Researcher: How does a binder cover exposed greasy side chains while satisfying the charges and backbone groups among them? That is the problem at this site on a DUF427 domain-containing protein from Methanosarcinaceae.

The target sequence is MVIMAWYIKWNGALLGKSKKFFMIDGGKYFAPETLNMEYFKDNGNQTSSPKGKLNYYDIVVNGKVNKDAAWYYSEPTEEAIKAINSDFTNYVAFGKGVDLSIYP

The starting minibinder is QVHLKIFDSEESKEVYEAFLEIVKSYREEGEDVSFSDRISAIQNTVMNDFDFDFDDEQLKEIKEFLKYLLEKENQ

Folding the sequences together gives this model.
């Protein structure tokens, strides 16, 4: 079996290489232990949603900042976890400008 | 009946049959769950239970097939 992984890249940096993610509302949410968290700065932005509070990261590579480019649920509701059959606590999704590609 | 390319192999026959059972299960148990959340749950179950490495094209194909099956049942 060929082992495939998602490569997450921005501004010349590999932000993560991951096979561990969940689908939520058509988006991919990656396990934080598969990410290179040195590029991520929790910016304190927080919004409410039906699935719980959303928290945001800026992605910082070589002094360039992609604001609010990643987000995660820090405290998802139990109803949301049950509804999508996945405990997606702290799993990270990425916004525009961040490249997601799958290959060996 | 819609045929998904990911089900073209012998091993995929078992995946297809299990996939239909999963869809049936979520139809019955997910009445209070939004359509979007039902799609997410089924996608996650298929990927995790069958250990499939899906690319974006395959994930899109699964989503469209799930929409078809769930919408057809609701008619």
């Amino acid at each position: 079996m060929v082992i495939m992984a998602w490569y997450i890249k921005w501004n010349g940096a590999l932000l993560g290489k991951s096979k561990k993610f969940f689908m939520i509302d058509g988006g991919k949410y990656f396990a934080p232990e598969t990410l290179n968290m040195e590029y991520f700065k929790d910016n304190g932005n927080q919004t409410s949603s039906p699935k719980g509070k959303l928290n945001y990261y800026d992605i910082v590579v070589n002094g360039k900042v992609n604001k609010d480019a990643a987000w995660y649920y820090s405290e998802p509701t139990e109803e949301a976890i049950k509804a999508i059959n996945s405990d997606f606590t702290n799993y990270v999704a990425f916004g525009k400008g961040v490249d997601l590609s799958i290959y060996p | 009946q819609v045929h998904l390319k990911i089900f073209d192999s012998e091993e995929s026959k078992e995946v297809y049959e299990a996939f239909l059972e999963i869809v049936k299960s979520y139809r019955e148990e997910g009445e209070d769950v939004s359509f979007s959340d039902r799609i997410s749950a089924i996608q996650n179950t298929v990927m995790n239970d069958f250990d499939f490495d899906f690319d974006d094209e395959q994930l899109k194909e699964i989503k469209e097939f799930l929409k078809y099956l769930l919408e057809k049942e609701n008619q």

Modeller: Every structure and outcome here is a model's prediction, untested by experiment. Initially, the binder's helix 3 lies across target Phe21, Phe22, Met23 and Ile84, with helices 2 and 4 reaching either side.

Researcher: What does the step A41Y/Q43K/D51H do to the binder?

Modeller: It is predicted to weaken binding. In helix 3, Ala41 rests against target Ile84 and Gln43 against target Met23, while loop residue Asp51 has no stable partner. Tyrosine may crowd that space, but the variant cannot be placed reliably.

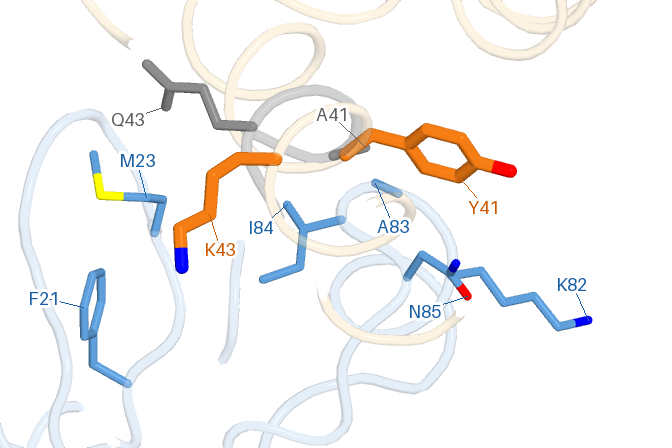
A41Y and Q43K near target Met23 and Ile84, with old side chains gray, new ones orange and target residues blue. Throughout, dashed lines are the polar contacts of just the one model drawn; the text follows the consensus of the predictions, so the two can differ.

Researcher: And D8S/Y26H/V46L?

Modeller: Predicted affinity is much higher, making this the best design so far. In helix 2, Tyr26 hydrogen-bonds to target Asn85; the smaller His26 bonds to the target's Ala83 backbone instead, and binder Ile22 now meets Asn85. Positions 8 and 46 make no lasting contact, so histidine is the plausible contributor, though it is not isolated.

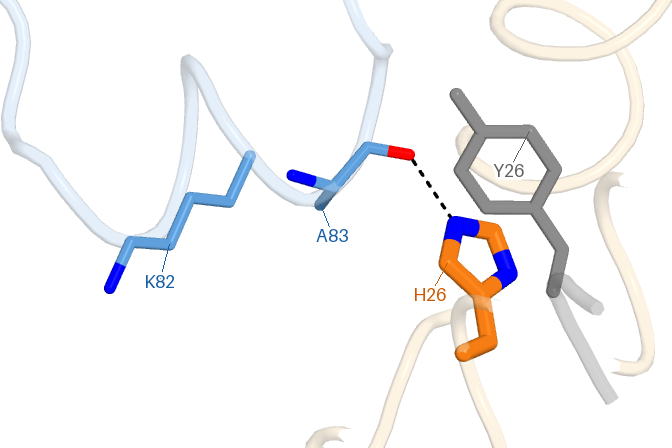
Y26H beside target Lys82 and Ala83, with the old binder laid onto the new pose.

Researcher: What about E31V/V33A/F54L, all in loops?

Modeller: The modelled interface deteriorates. Val31 gains contact with target Lys82 and Ala83, but Ala33 largely gives up Ala83, and Leu54 loses phenylalanine's faint contact with target Trp6 and Ile102. Binder Asp56 also loses its salt bridge to target Lys28.

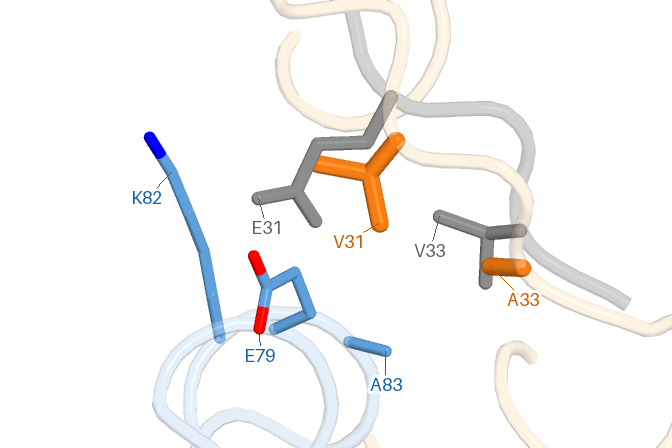
E31V and V33A near target Glu79, Lys82 and Ala83.

Researcher: How does E31M/S40L/M47L fare?

Modeller: It is inferior by the score. Met31 reaches target Lys82 and Ala83, and Leu47 keeps target Phe21. Leu40 adds hydrophobic contact but cannot replace serine's hydrogen bond to the target's Asp25 backbone, and binder Asp37 loses its salt bridge to target Lys51. Those polar losses may outweigh the packing.

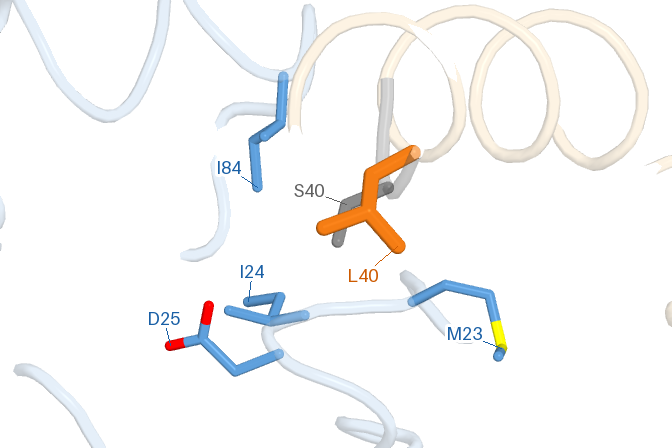
S40L among target Met23, Ile24, Asp25 and Ile84.

Researcher: And I22K/E31K/F54L?

Modeller: It is less likely to bind, by the model. Lys22 loses isoleucine's contact with target Asn85, Lys31 finds no partner, and Leu54 only grazes the target. Binder His26 also loses its backbone bond, suggesting that helix 2 loosens.

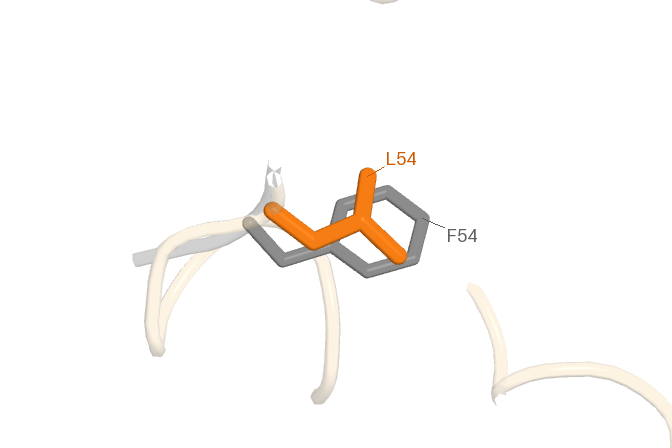
F54L, with no target residue close enough to be drawn.

Researcher: What happens with E29R/D37N/L59Y?

Modeller: Predicted affinity is much lower, and the pose is uncertain. Asn37 removes a like charge near target Asp25, but also the charge that pairs with target Lys51. Arg29 might repel target Lys82, and Tyr59 enlarges a helix 4 leucine resting on target Met23.

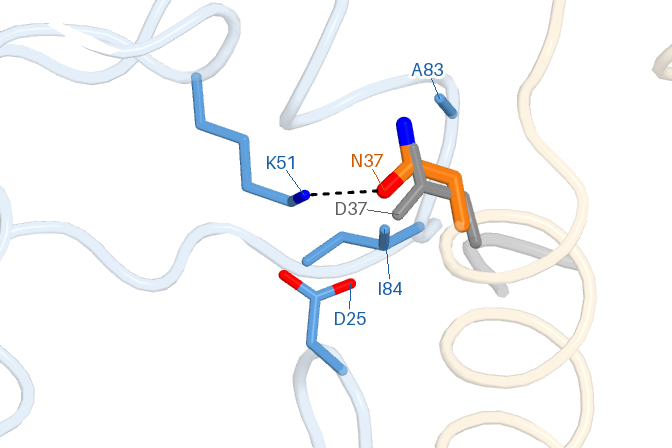
D37N near target Asp25, Lys51 and Ile84.

Researcher: And E29Q/E31V/E57K?

Modeller: Predicted affinity is about the same, so the edits are not kept. Gln29 and Val31 settle against target Lys82, and position 57 stays out of contact. Binder Asn44 loses hydrogen bonds to target Ile84 and Ser86, perhaps cancelling the gain.

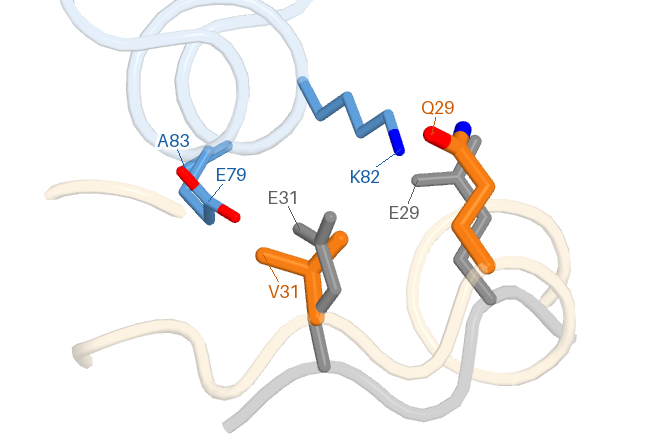
E29Q and E31V near target Lys82 and Ala83.

Researcher: What does E31I/D32K/S40N do?

Modeller: The modelled interface improves, giving a new best design so far. Asn40 keeps the bond to the target's Asp25 backbone while exchanging target Ile84 for Met23. In the loop, Ile31 lies against target Glu79 and Lys82, and Lys32 brushes Glu79. Binder Glu29 gains a salt bridge to Lys82. Adding packing while retaining the backbone bond may explain the result.

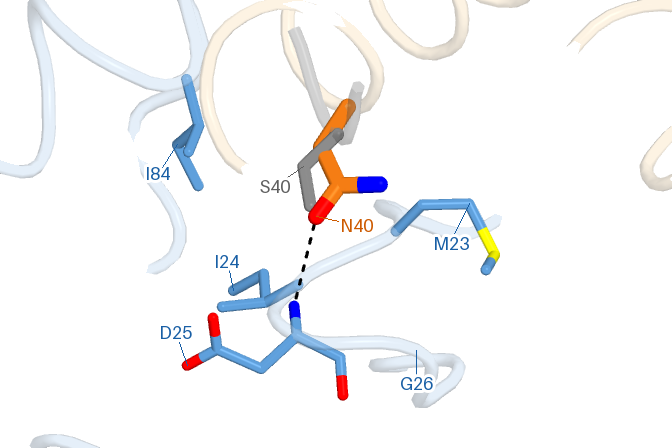
S40N beside target Met23, Asp25 and Ile84.

Researcher: How about K32D/N44R/L59V?

Modeller: It is far inferior by the score, with no dependable placement. Asn44, in helix 3, bonds to target Ser86 and the backbones of Met23 and Ile84, an arrangement the long arginine probably cannot copy. Val59 shortens a side chain touching target Phe21 and Met23, and Asp32 puts negative charge near target Glu79.

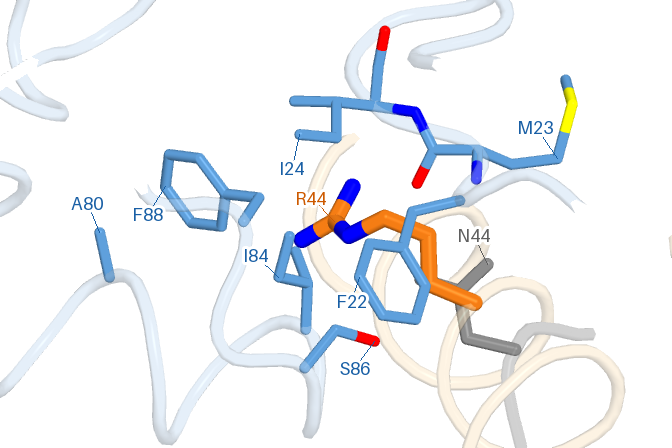
N44R near target Met23, Ile84 and Ser86, with the variant laid onto the earlier design's pose.

Researcher: And M47W/D53Y/F54R?

Modeller: The modelled interface deteriorates sharply. Trp47 still meets target Phe21, Tyr53 reaches target Met4, and Arg54 remains marginal. However, binder Leu59 loses target Phe21 and Met23, so the added bulk may displace helix 4.

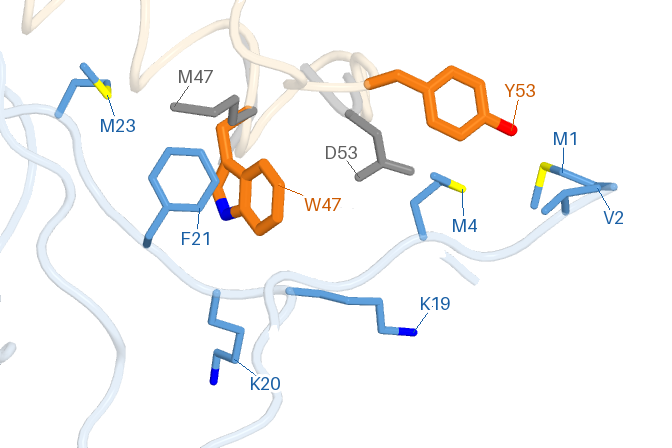
M47W and D53Y near target Met4, Phe21 and Met23.

Researcher: What about H26L/N40V/N44L?

Modeller: It is far less likely to bind, by the model, which finds no convincing pose. All three original side chains hydrogen-bond to the target's backbone. Their hydrocarbon replacements cannot, which would leave those groups unsatisfied if covered.

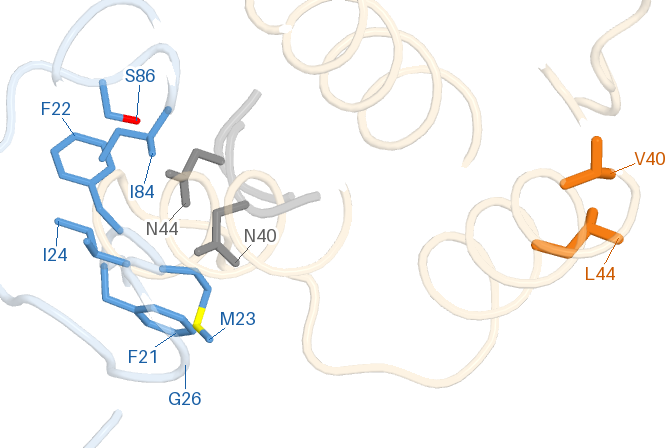
N40V and N44L near target Met23, Ile84 and Ser86, with the variant laid onto the earlier design's pose.

Researcher: And Q43L/N44S/L59F?

Modeller: This is predicted to weaken binding greatly, and its contacts cannot be trusted. Serine is polar but probably too short to span asparagine's partners. Leu43 and Phe59 also alter the side chains around target Met23, so the cause stays unresolved.

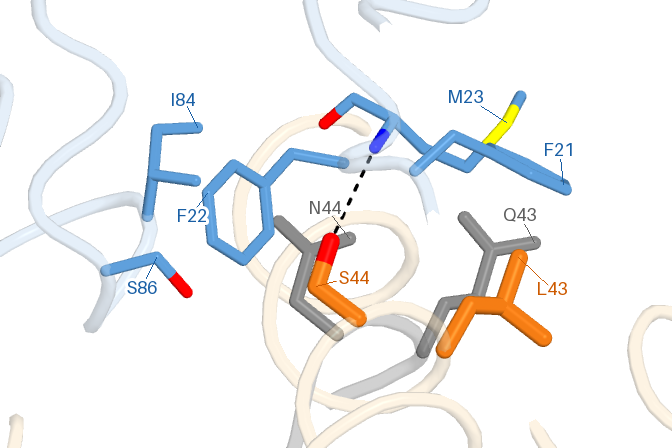
Q43L and N44S near target Met23, Ile84 and Ser86.

Researcher: How does E17K/N40S/F54L fare?

Modeller: Predicted affinity is far lower. Position 17 stays away from the target. Ser40 keeps the backbone bond but trades target Met23 for Ile84, while Leu54 loses contact. Binder Asp56 parts from target Lys28, and binder Asn48 from target Phe22, suggesting a wider loosening.

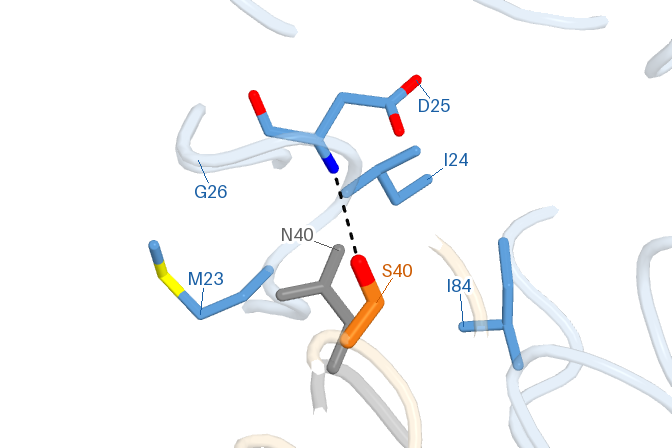
N40S near target Met23, Asp25 and Ile84.

Researcher: And K32R/Q43D/D51G?

Modeller: It is much inferior by the score, and its position on the target is unclear. Arg32 conserves charge, but Gly51 removes what is now a salt bridge to target Lys20. Asp43 puts a charge beside hydrophobic target Met23, where shedding water could be costly.

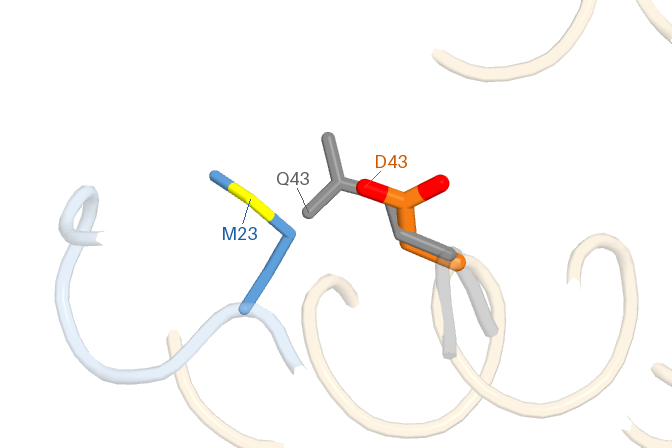
Q43D beside target Met23.

Researcher: What comes of E29G/D55E/L59T?

Modeller: The modelled interface deteriorates greatly. Gly29 gives up the salt bridge to target Lys82, and Glu55 loses light contact with target Trp6 and Ile102. Thr59, shorter and more polar than leucine, no longer reaches target Phe21 or Met23.

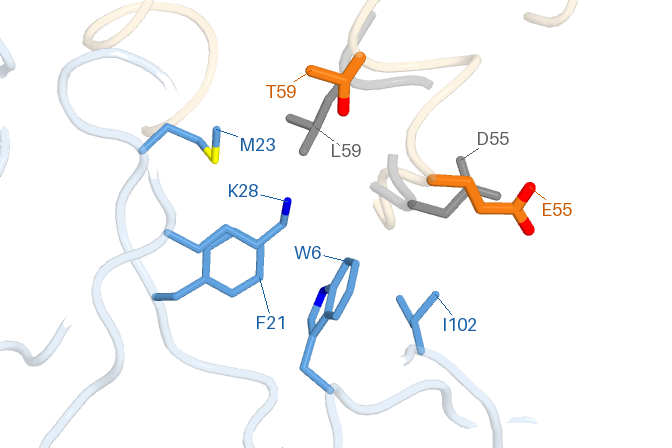
D55E and L59T near target Trp6, Phe21, Met23 and Ile102.

Researcher: And E29D/A41L/Q43L?

Modeller: It is much less likely to bind, by the model, and no pose is reliable. Leu41, like tyrosine earlier, may be too large against target Ile84. Yet Asp29 also shortens the reach to target Lys82, and Leu43 replaces a glutamine skimming target Met23.

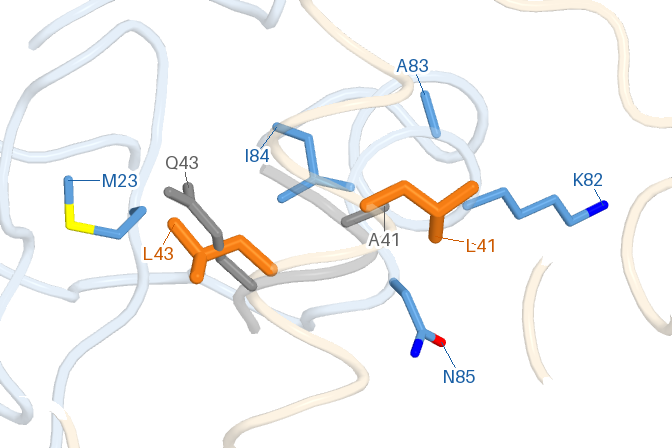
A41L and Q43L near target Met23 and Ile84.

Researcher: What does S25K/M47I/D53T do?

Modeller: It is predicted to strengthen binding and is kept. In helix 2, Lys25 lies against target Asn85 and hydrogen-bonds to it, beyond serine's reach. Ile47 holds target Phe21 and adds Lys20, while Thr53 meets target Met4. Binder Asn48 gains a bond to the Phe21 backbone. Together these seem to outweigh binder Glu29's lost salt bridge.

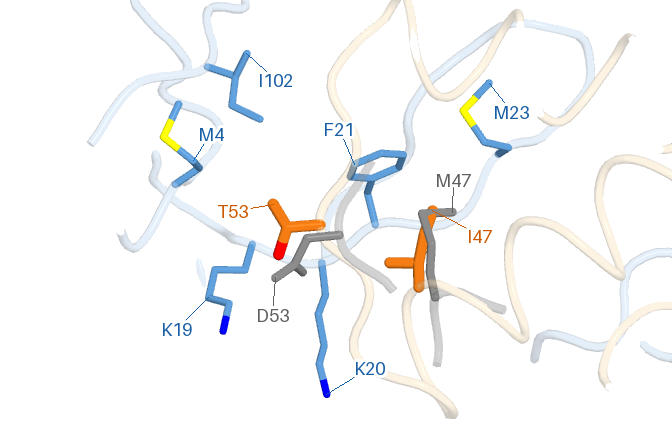
M47I and D53T near target Met4, Lys20 and Phe21.

Researcher: Which design is best overall?

Modeller: That one, combining D8S/Y26H/V46L, E31I/D32K/S40N and S25K/M47I/D53T. Its predicted affinity is far higher than the start's, and its interface is confidently modelled.

Its sequence is QVHLKIFSSEESKEVYEAFLEIVKKHREEGIKVSFSDRINAIQNTLINDFDFTFDDEQLKEIKEFLKYLLEKENQ

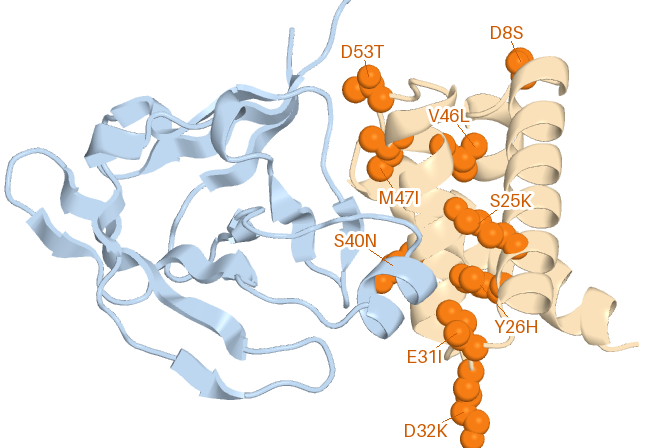
The whole final complex, with the target pale blue, the binder pale orange and side chains that differ from the start as orange spheres.

Researcher: So what does this target want from a binder?

Modeller: The predictions favor polar side chains that reach its backbone: binder His26 to target Lys82 and Ala83, Asn40 to Asp25, Asn44 to Met23 and Ile84, and Asn48 to Phe21. Around them they favor moderate hydrophobic bulk, with binder Ile31 on target Lys82, Val33 on Ala83, Ile47 on Phe21 and Leu59 on Phe21 and Met23, plus a small Ala41 against Ile84. Binder Lys25 engages target Asn85, while binder Asp37, Asp51 and Asp56 pair with target Lys51, Lys20 and Lys28.

They disfavor trading backbone bonds for grease, enlarging position 41, removing those aspartates, or replacing binder Asn44 or Leu59. Because the edits come in groups, each preference is an inference.